The target is a Streptacidiphilus protein of the polyketide cyclase / dehydrase and lipid transport family.

Target sequence: MGVRLSPVTTDFLQSAPLRIVVTQRLGASREALFRELTQDASTWPQWWHEVSRAAYTGPGPYGVGAGRAVSLRGGVRFVESVLVWDEPERFVYRIEETNVPGAHAWMEEWLLTPGQGEGTTLRFTMAIEGHAALELPLQAVRPMVMRSIRRAMRRLEARAQQAG

Starting nanobody, numbered sequentially: QVQLQESGGGLVQAGGSLRLSCAASGSIYSIVFMGWYRQAPGKEREFVATIFWNGMIYYADSVKGRFTISRDNAKNTVYLQMNSLKPEDTAVYYCAVGVILSPNSNDISLYWGQGTQVTVSS

Predicted starting complex, target first:
């Protein structure tokens, strides 16, 4: 059973009371990374360990307005809408519905800027507003979530290099 | 009303083990998270470990590999097995439990235990 979240705009990425931001320099091109992030949602479990299933909810071609269904290990579910699809530099989606107790608003951003040589600086932002009782445990686990995201970024890098 | 009963603390030599428990009782519809925090004298309270409703578990870096969190859903009880204890682990350990009290509520109530002293001598 899911709860509908507030339909916040992209300014929420800066204003959210909980922001988890991870930045890494990767040895893959922005174009390859963007394709791996966006072209086939069903590949997400192969590089992000905590994701158990991901899929677009309707037919392509995909872009702004596309719906995604994402499941995590342990039974967490998200229904998402793509808000920004600026290939190859920016991919943003908003969580429209989730079974996470106490979630009010949630948005994630992948920002891809040029790095050294043909590489990419990849920044992921997870922006969340939730019930006040959740702020303590969520802030407490923030470093562990950041490490999981860094690990996912390295696996995404490997996929982008091989798909090349 | 929800009440937390903590137990299992004490004095132990460095390298030793202790097991903390925290049982939640009262009118609880569902448990959203159960976890442990600790506070040493003169320091801010710090996170130790948590387990969420979906079974996801997180540990502070300082305890990972030495401490194990677990729960018994039938008893609404969370445990912290603390192995390879160090003098730096000396603190009052607090159980923190977030619950939903009724099936028609979106509200989450946070409860804290009264604290359990753990003292690790060198």
């Amino acid at each position: 059973m899911g709860v509908r979240l507030s339909p916040v705009t992209t300014d929420f990425l800066q204003s959210a009371p909980l922001r988890i931001v991870v930045t890494q320099r990767l040895g893959a091109s922005r174009e390859a990374l963007f394709r791996e992030l966006t072209q086939d949602a069903s590949t997400w479990p192969q590089w992000w360990h905590e994701v158990s299933r991901a899929a677009y909810t309707g037919p392509g071609p995909y872009g702004v307005g596309a719906g995604r269904a994402v499941s995590l290990r342990g039974g967490v579910r998200f229904v998402e809408s793509v808000l920004v699809w600026d290939e190859p530099e920016r991919f943003v989606y908003r969580i429209e519905e989730t079974n996470v107790p106490g979630a009010h608003a949630w948005m994630e951003e992948w920002l891809l800027t040029p790095g050294q040589g043909e590489g990419t600086t990849l920044r992921f932002t997870m922006a969340i507003e939730g019930h006040a009782a959740l702020e303590l445990p969520l802030q407490a686990v923030r470093p562990m979530v950041m490490r999981s995201i860094r690990r996912a970024m390295r696996r995404l890098e490997a996929r982008a290099q091989q798909a090349g | 009303q929800v009440q937390l009963q903590e137990s299992g603390g004490g004095l132990v030599q460095a390298g030793g083990s202790l097991r903390l428990s925290c049982a939640a009782s009262g009118s609880i519809y569902s448990i959203v998270f159960m976890g442990w925090y600790r506070q040493a004298p003169g320091k801010e309270r710090e996170f130790v470990a948590t387990i969420f409703w979906n079974g996801m578990i997180y540990y502070a870096d300082s305890v990972k590999g030495r401490f194990t969190i677990s729960r018994d859903n039938a008893k609404n009880t969370v445990y912290l097995q603390m192995n390879s204890l160090k003098p730096e682990d000396t603190a009052v350990y607090y159980c923190a439990v977030g619950v939903i009290l009724s099936p028609n509520s979106n509200d989450i109530s946070l409860y804290w235990g009264q604290g359990t002293q753990v003292t690790v001598s060198s």

All structures and outcomes here are computed predictions, not measurements.

## Step 1: Positions 33 and 53

Versus the starting sequence, F33→L with W53→L is predicted to bind far worse. In the binder, F33 (CDR1) lies against target L134 and P137, and W53 (CDR2) against target P101. With both rings replaced, no reliable complex is modelled, possibly because leucine covers less of these nonpolar surfaces.

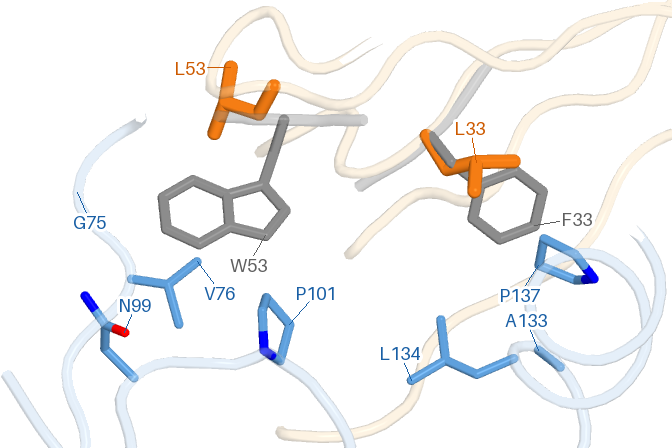
F33→L and W53→L overlaid on the parent pose near target P101, L134 and P137, with old side chains gray, new ones orange and target residues blue. Here and below, any dashes link polar atoms that lie close in one sampled model; only those that persist from model to model count as bonds in the text.

## Step 2: Positions 33, 54 and 107

As far as predicted binding goes, combining F33→A, N54→D and D107→E is highly detrimental. The substitutions remove the F33 ring, charge the CDR2 residue touching target G74, and lengthen the CDR3 side chain hydrogen-bonded to target H131. No dependable pose emerges, and their effects cannot be separated.

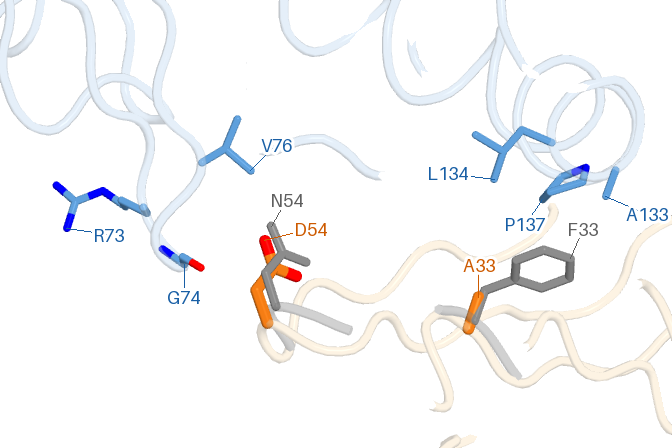
F33→A and N54→D overlaid on the parent pose near target G74, L134 and P137.

## Step 3: Positions 32, 52 and 58

V32→A, F52→L and Y58→W leave the modelled hold on the target much looser. In the parent sequence, V32 (CDR1) meets target P101, F52 (CDR2) meets target P137, and Y58 (CDR2) covers target V141 and M144. Resizing all three may spoil the fit, but the variant's placement is too uncertain to tell.

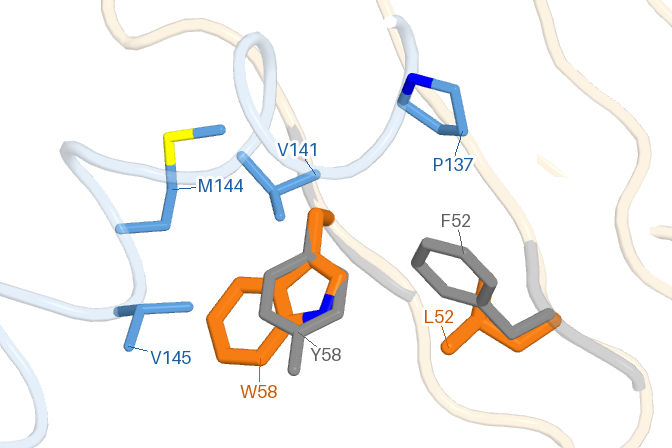
F52→L and Y58→W overlaid on the parent pose near target P137, V141 and M144.

## Step 4: Positions 104 and 108

For predicted binding, N104→D with I108→A in CDR3 is beneficial, and both are carried forward. Position 104 has no stable target contact either way. Alanine 108 keeps isoleucine's backbone hydrogen bond and packing with target H131 but gives up target A133 and L134.

Binder F33 trades target L134 for A133, while binder F52 and W53 gain target L138 and V76, respectively. D107 loses its hydrogen bond. The smaller side chain may let the binder settle differently, though this step does not isolate it.

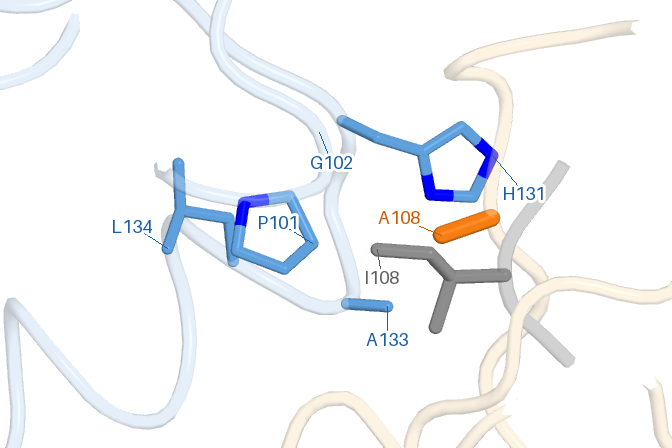
I108→A beside target H131, A133 and L134.

## Step 5: Positions 32 and 52

The binder bearing V32→F and F52→L is expected to engage the target much less tightly than the parent sequence does. F32 adds target A133 and L134 to its P101 contact. L52 only grazes target P137, whereas phenylalanine also reaches L138 and V141. Binder F47 loses target V141 and M144, and binder N106 loses a hydrogen bond to the target A103 backbone, suggesting that the added bulk displaces the binder.

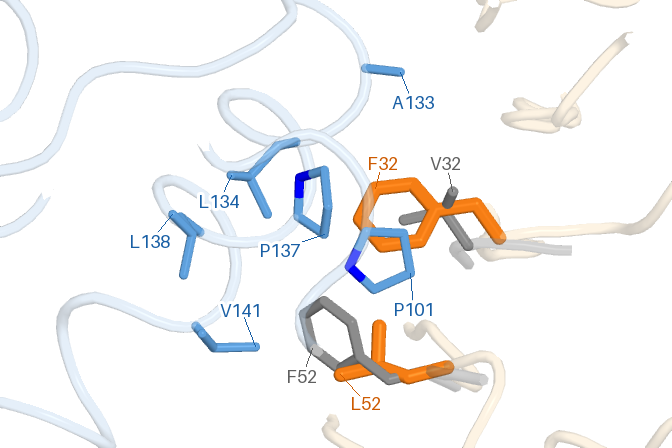
V32→F and F52→L near target P101, A133, L134 and P137.

## Step 6: Position 102

Versus the parent sequence, S102→R is predicted to bind better and is retained. Neither side chain at this CDR3 position touches the target consistently, so contacts do not explain the gain.

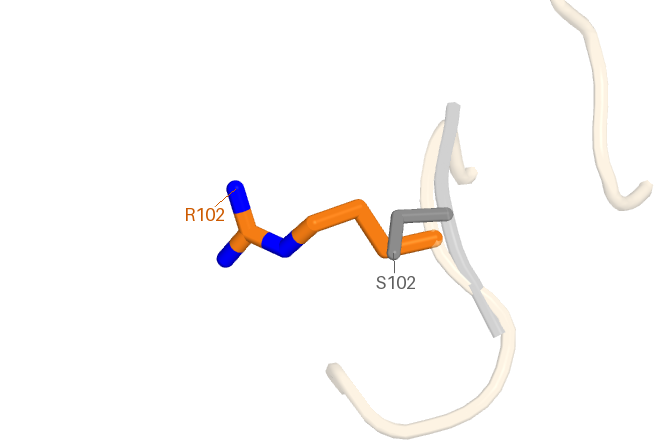
S102→R, with no target residue close enough to draw.

## Step 7: Positions 54, 58 and 109

In terms of computed binding, N54→V, Y58→R and S109→P together are strongly detrimental, with no trustworthy pose. Valine cannot reproduce the side-chain hydrogen bond that N54 now offers the target G74 backbone. Arginine brings charge to nonpolar target V141 and M144, and proline constrains CDR3 where serine brushes target H131 and A133. Any of these could be responsible.

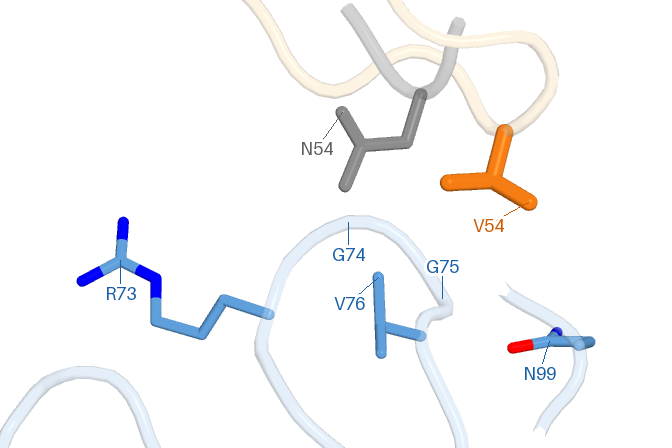
N54→V near target R73, G74 and V76.

## Step 8: Position 107

D107→L leaves the predicted hold much looser, and the complex is no longer reliably modelled. Aspartate only skims target H131, so lost contact explains little. Its polarity may instead support the CDR3 loop or suit an exposed site.

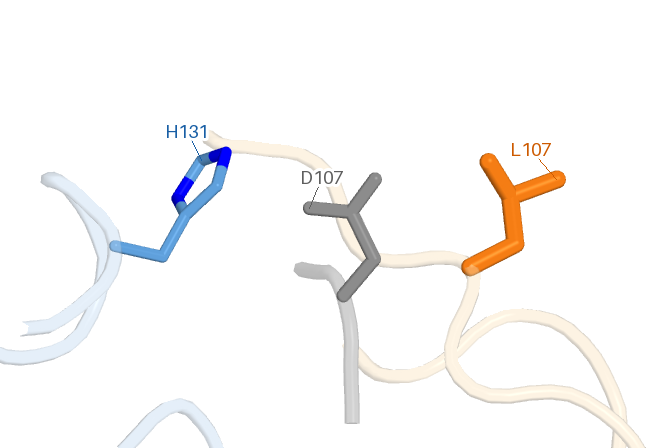
D107→L overlaid on the parent pose beside target H131.

## Step 9: Positions 52 and 54

For modelled binding, F52→Y with N54→S is very harmful, leaving the pose uncertain. Tyrosine adds a hydroxyl to a ring that rests on nonpolar target P137 and L138. Serine may be too short to bond to the target G74 backbone as asparagine does.

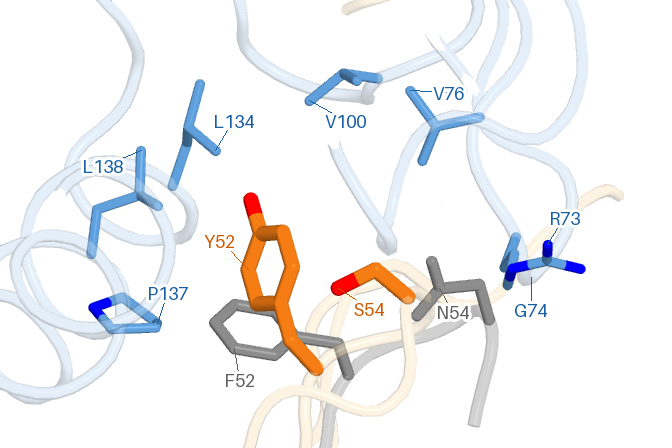
F52→Y and N54→S near target G74, P137 and L138.

## Step 10: Positions 59, 107 and 108

The binder bearing Y59→F, D107→A and A108→G is expected to engage far less tightly than the parent sequence does, and it has no credible pose. Y59 and D107 only brush target M144 and H131, respectively. Glycine removes the methyl group resting on target H131 and may loosen CDR3, but no substitution is isolated.

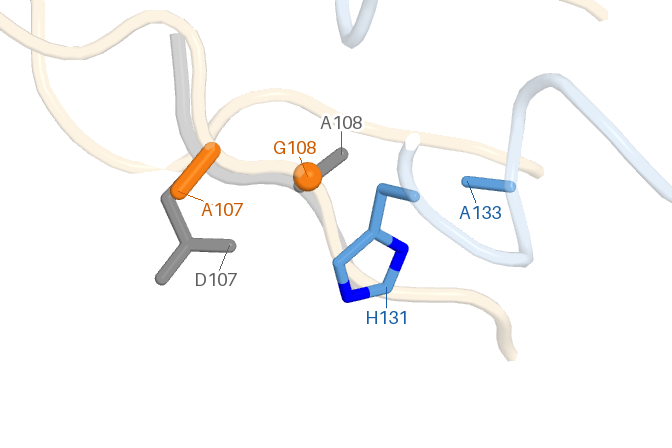
D107→A and A108→G overlaid on the parent pose near target H131 and A133.

## Step 11: Position 33

Versus the parent sequence, F33→I is predicted to bind far worse, with no dependable placement. Phenylalanine lies against target A133 and P137. Isoleucine is also hydrophobic, so the loss suggests that size or shape matters here.

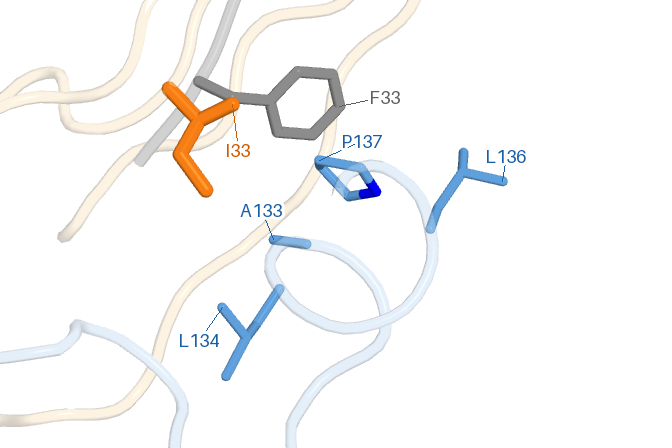
F33→I near target A133, L134 and P137.

## Step 12: Position 33

As far as predicted binding goes, F33→L is highly detrimental and yields no reliable complex. Like isoleucine, leucine apparently cannot replace the flat ring against target A133 and P137. This substitution alone could account for the result in step 1.

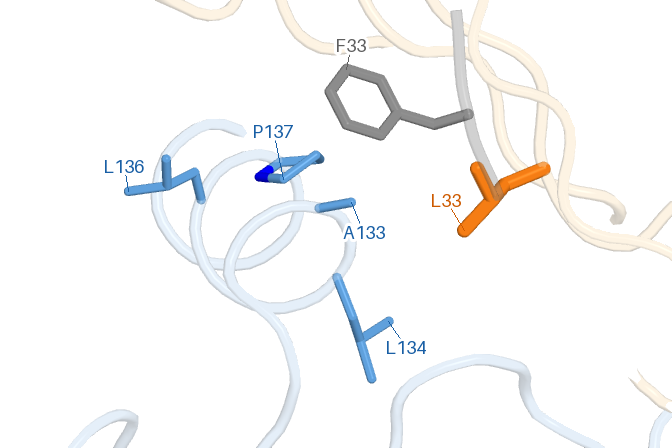
F33→L near target A133, L134 and P137.

## Step 13: Position 108

A108→I leaves the computed hold looser. Isoleucine keeps the target H131 contacts and regains target A133 and L134. Binder F33 recovers target L134, and D107 its hydrogen bond. However, binder F47 loses target V141, and binder I100 loses target P101. This isolated reversal favors alanine and suggests that extra local packing compromises the fit elsewhere.

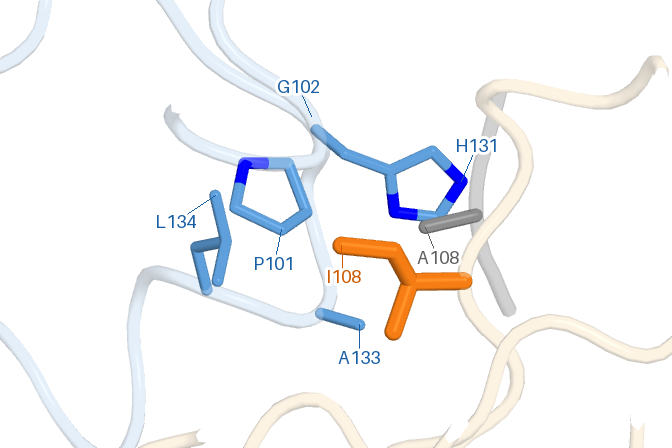
A108→I beside target H131, A133 and L134.

## Step 14: Positions 58 and 108

For predicted binding, Y58→F with A108→I is harmful. F58 covers target V141 and M144 as tyrosine does. I108 brings the same gains and losses as in step 13, and binder F33 also leaves target A133. The isoleucine may be enough to explain the decline.

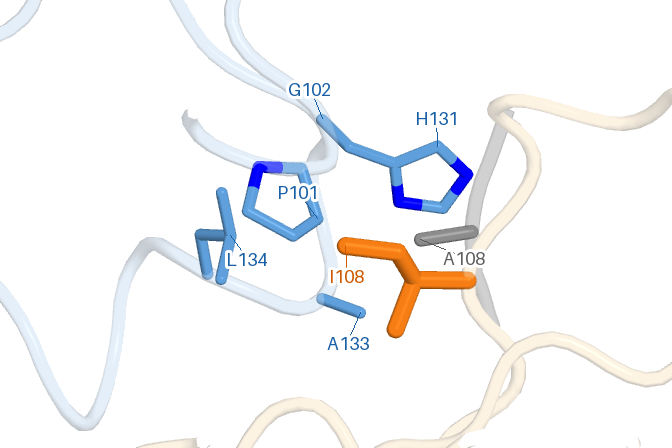
A108→I near target P101, H131, A133 and L134.

## Step 15: Positions 54, 100 and 107

The binder bearing N54→G, I100→F and D107→G is expected to engage much less tightly than the parent sequence does. G54 loses the hydrogen bond and scarcely reaches target G74, while G107 loses its slight contact with target H131. F100 in CDR3 adds target G102 to its P101 contact. The lost bond and greater loop flexibility may outweigh that addition.

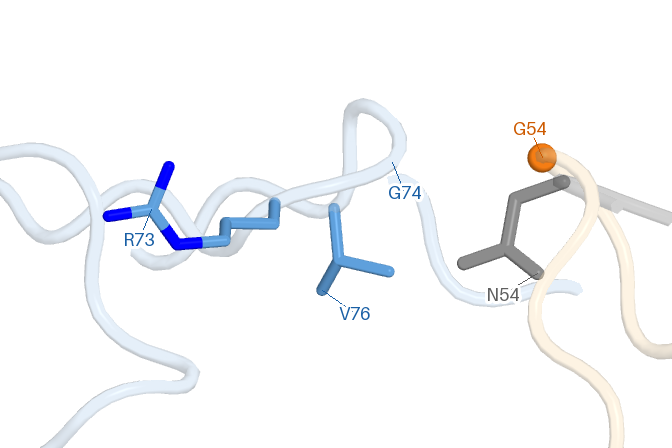
N54→G near target R73, G74 and V76.

## Step 16: Positions 33 and 54

Versus the parent sequence, F33→N with N54→K is predicted to bind far worse, without a convincing pose. A polar amide replaces the ring on target A133 and P137. A long cation replaces the hydrogen-bonding partner of target G74, next to positively charged target R73. Both are plausible mismatches.

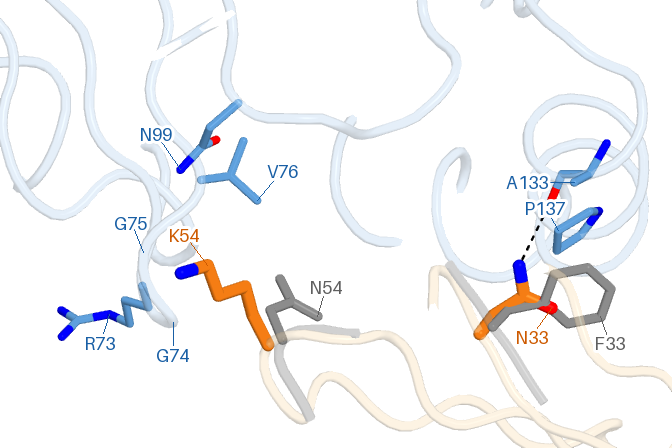
F33→N and N54→K near target R73, G74, A133 and P137.

## Step 17: Positions 30, 52 and 109

As far as modelled binding goes, S30→R, F52→L and S109→F together are beneficial, and all are retained. R30 in CDR1 reaches target P101, whereas serine has no stable contact. L52 keeps target P137 but loses L138, and F109 only grazes target A133. Binder W53 gains target L134, while framework Y37 loses target A140 and framework F47 loses target V141 and M144.

No single substitution can be credited. F52→L also occurs in steps 3 and 5, so its effect may depend on the accompanying changes.

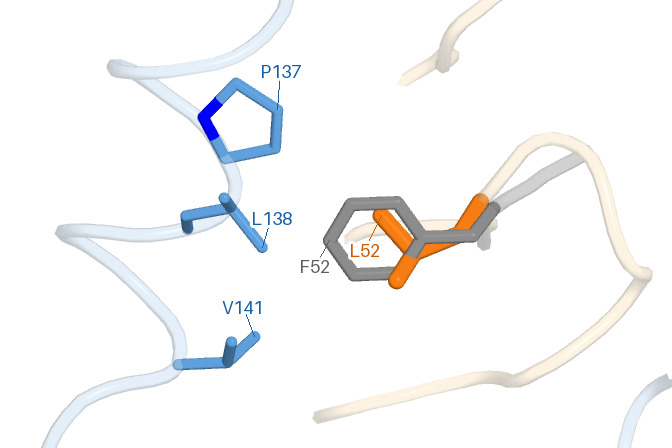
F52→L near target P137, L138 and V141.

## Step 18: Positions 106 and 108

N106→S with A108→N leaves the predicted hold much looser. Binder N106 touches target V3 and G102, hydrogen-bonds to the target G102 and A103 backbone, and bonds to target H131 through its own backbone. Serine keeps only a glancing H131 contact. N108 loses alanine's packing on target H131, and binder L110 loses target A133. Together, the substitutions appear to unseat CDR3.

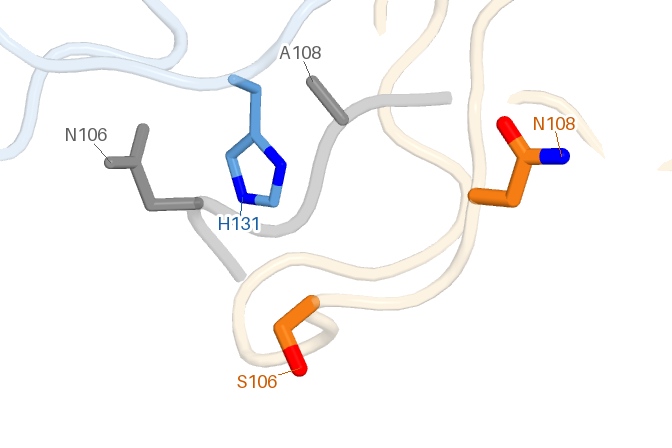
N106→S and A108→N beside target H131, with the parent overlaid on the new pose.

## Resulting design and target preferences

The best design comes from step 17 and carries S30→R, F52→L, S102→R, N104→D, I108→A and S109→F. It is predicted to bind far better than the starting nanobody, with a confidently modelled interface.

Final sequence: QVQLQESGGGLVQAGGSLRLSCAASGSIYRIVFMGWYRQAPGKEREFVATILWNGMIYYADSVKGRFTISRDNAKNTVYLQMNSLKPEDTAVYYCAVGVILRPDSNDAFLYWGQGTQVTVSS

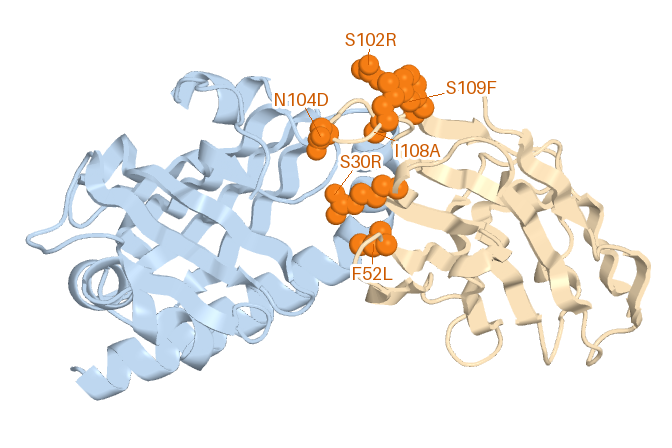
The final complex, with the target pale blue, the binder pale orange and side chains that differ from the start as orange spheres.

The predictions favor hydrophobic coverage of the target's helical surface from A132 to M144. Binder F33 has the clearest requirement, since neither leucine nor isoleucine replaces its ring. L52, Y58 and L110 extend this coverage, along with framework Y37, F47 and W112, while framework D61 forms a salt bridge with target R147. These last five positions are never varied.

At the target's loops, the favored design surrounds P101 with binder R30, V32 and W53. Binder N54 and N106 supply hydrogen bonds to the target backbone, and every variant replacing either scores far worse, though always alongside other substitutions. Near target H131, the predictions favor a small alanine at binder position 108 and aspartate over leucine at 107. They also favor R102, for reasons the contacts do not reveal.

The predictions argue against removing the F33 ring, disturbing the two asparagines, or adding bulk at position 108 simply to gain contacts.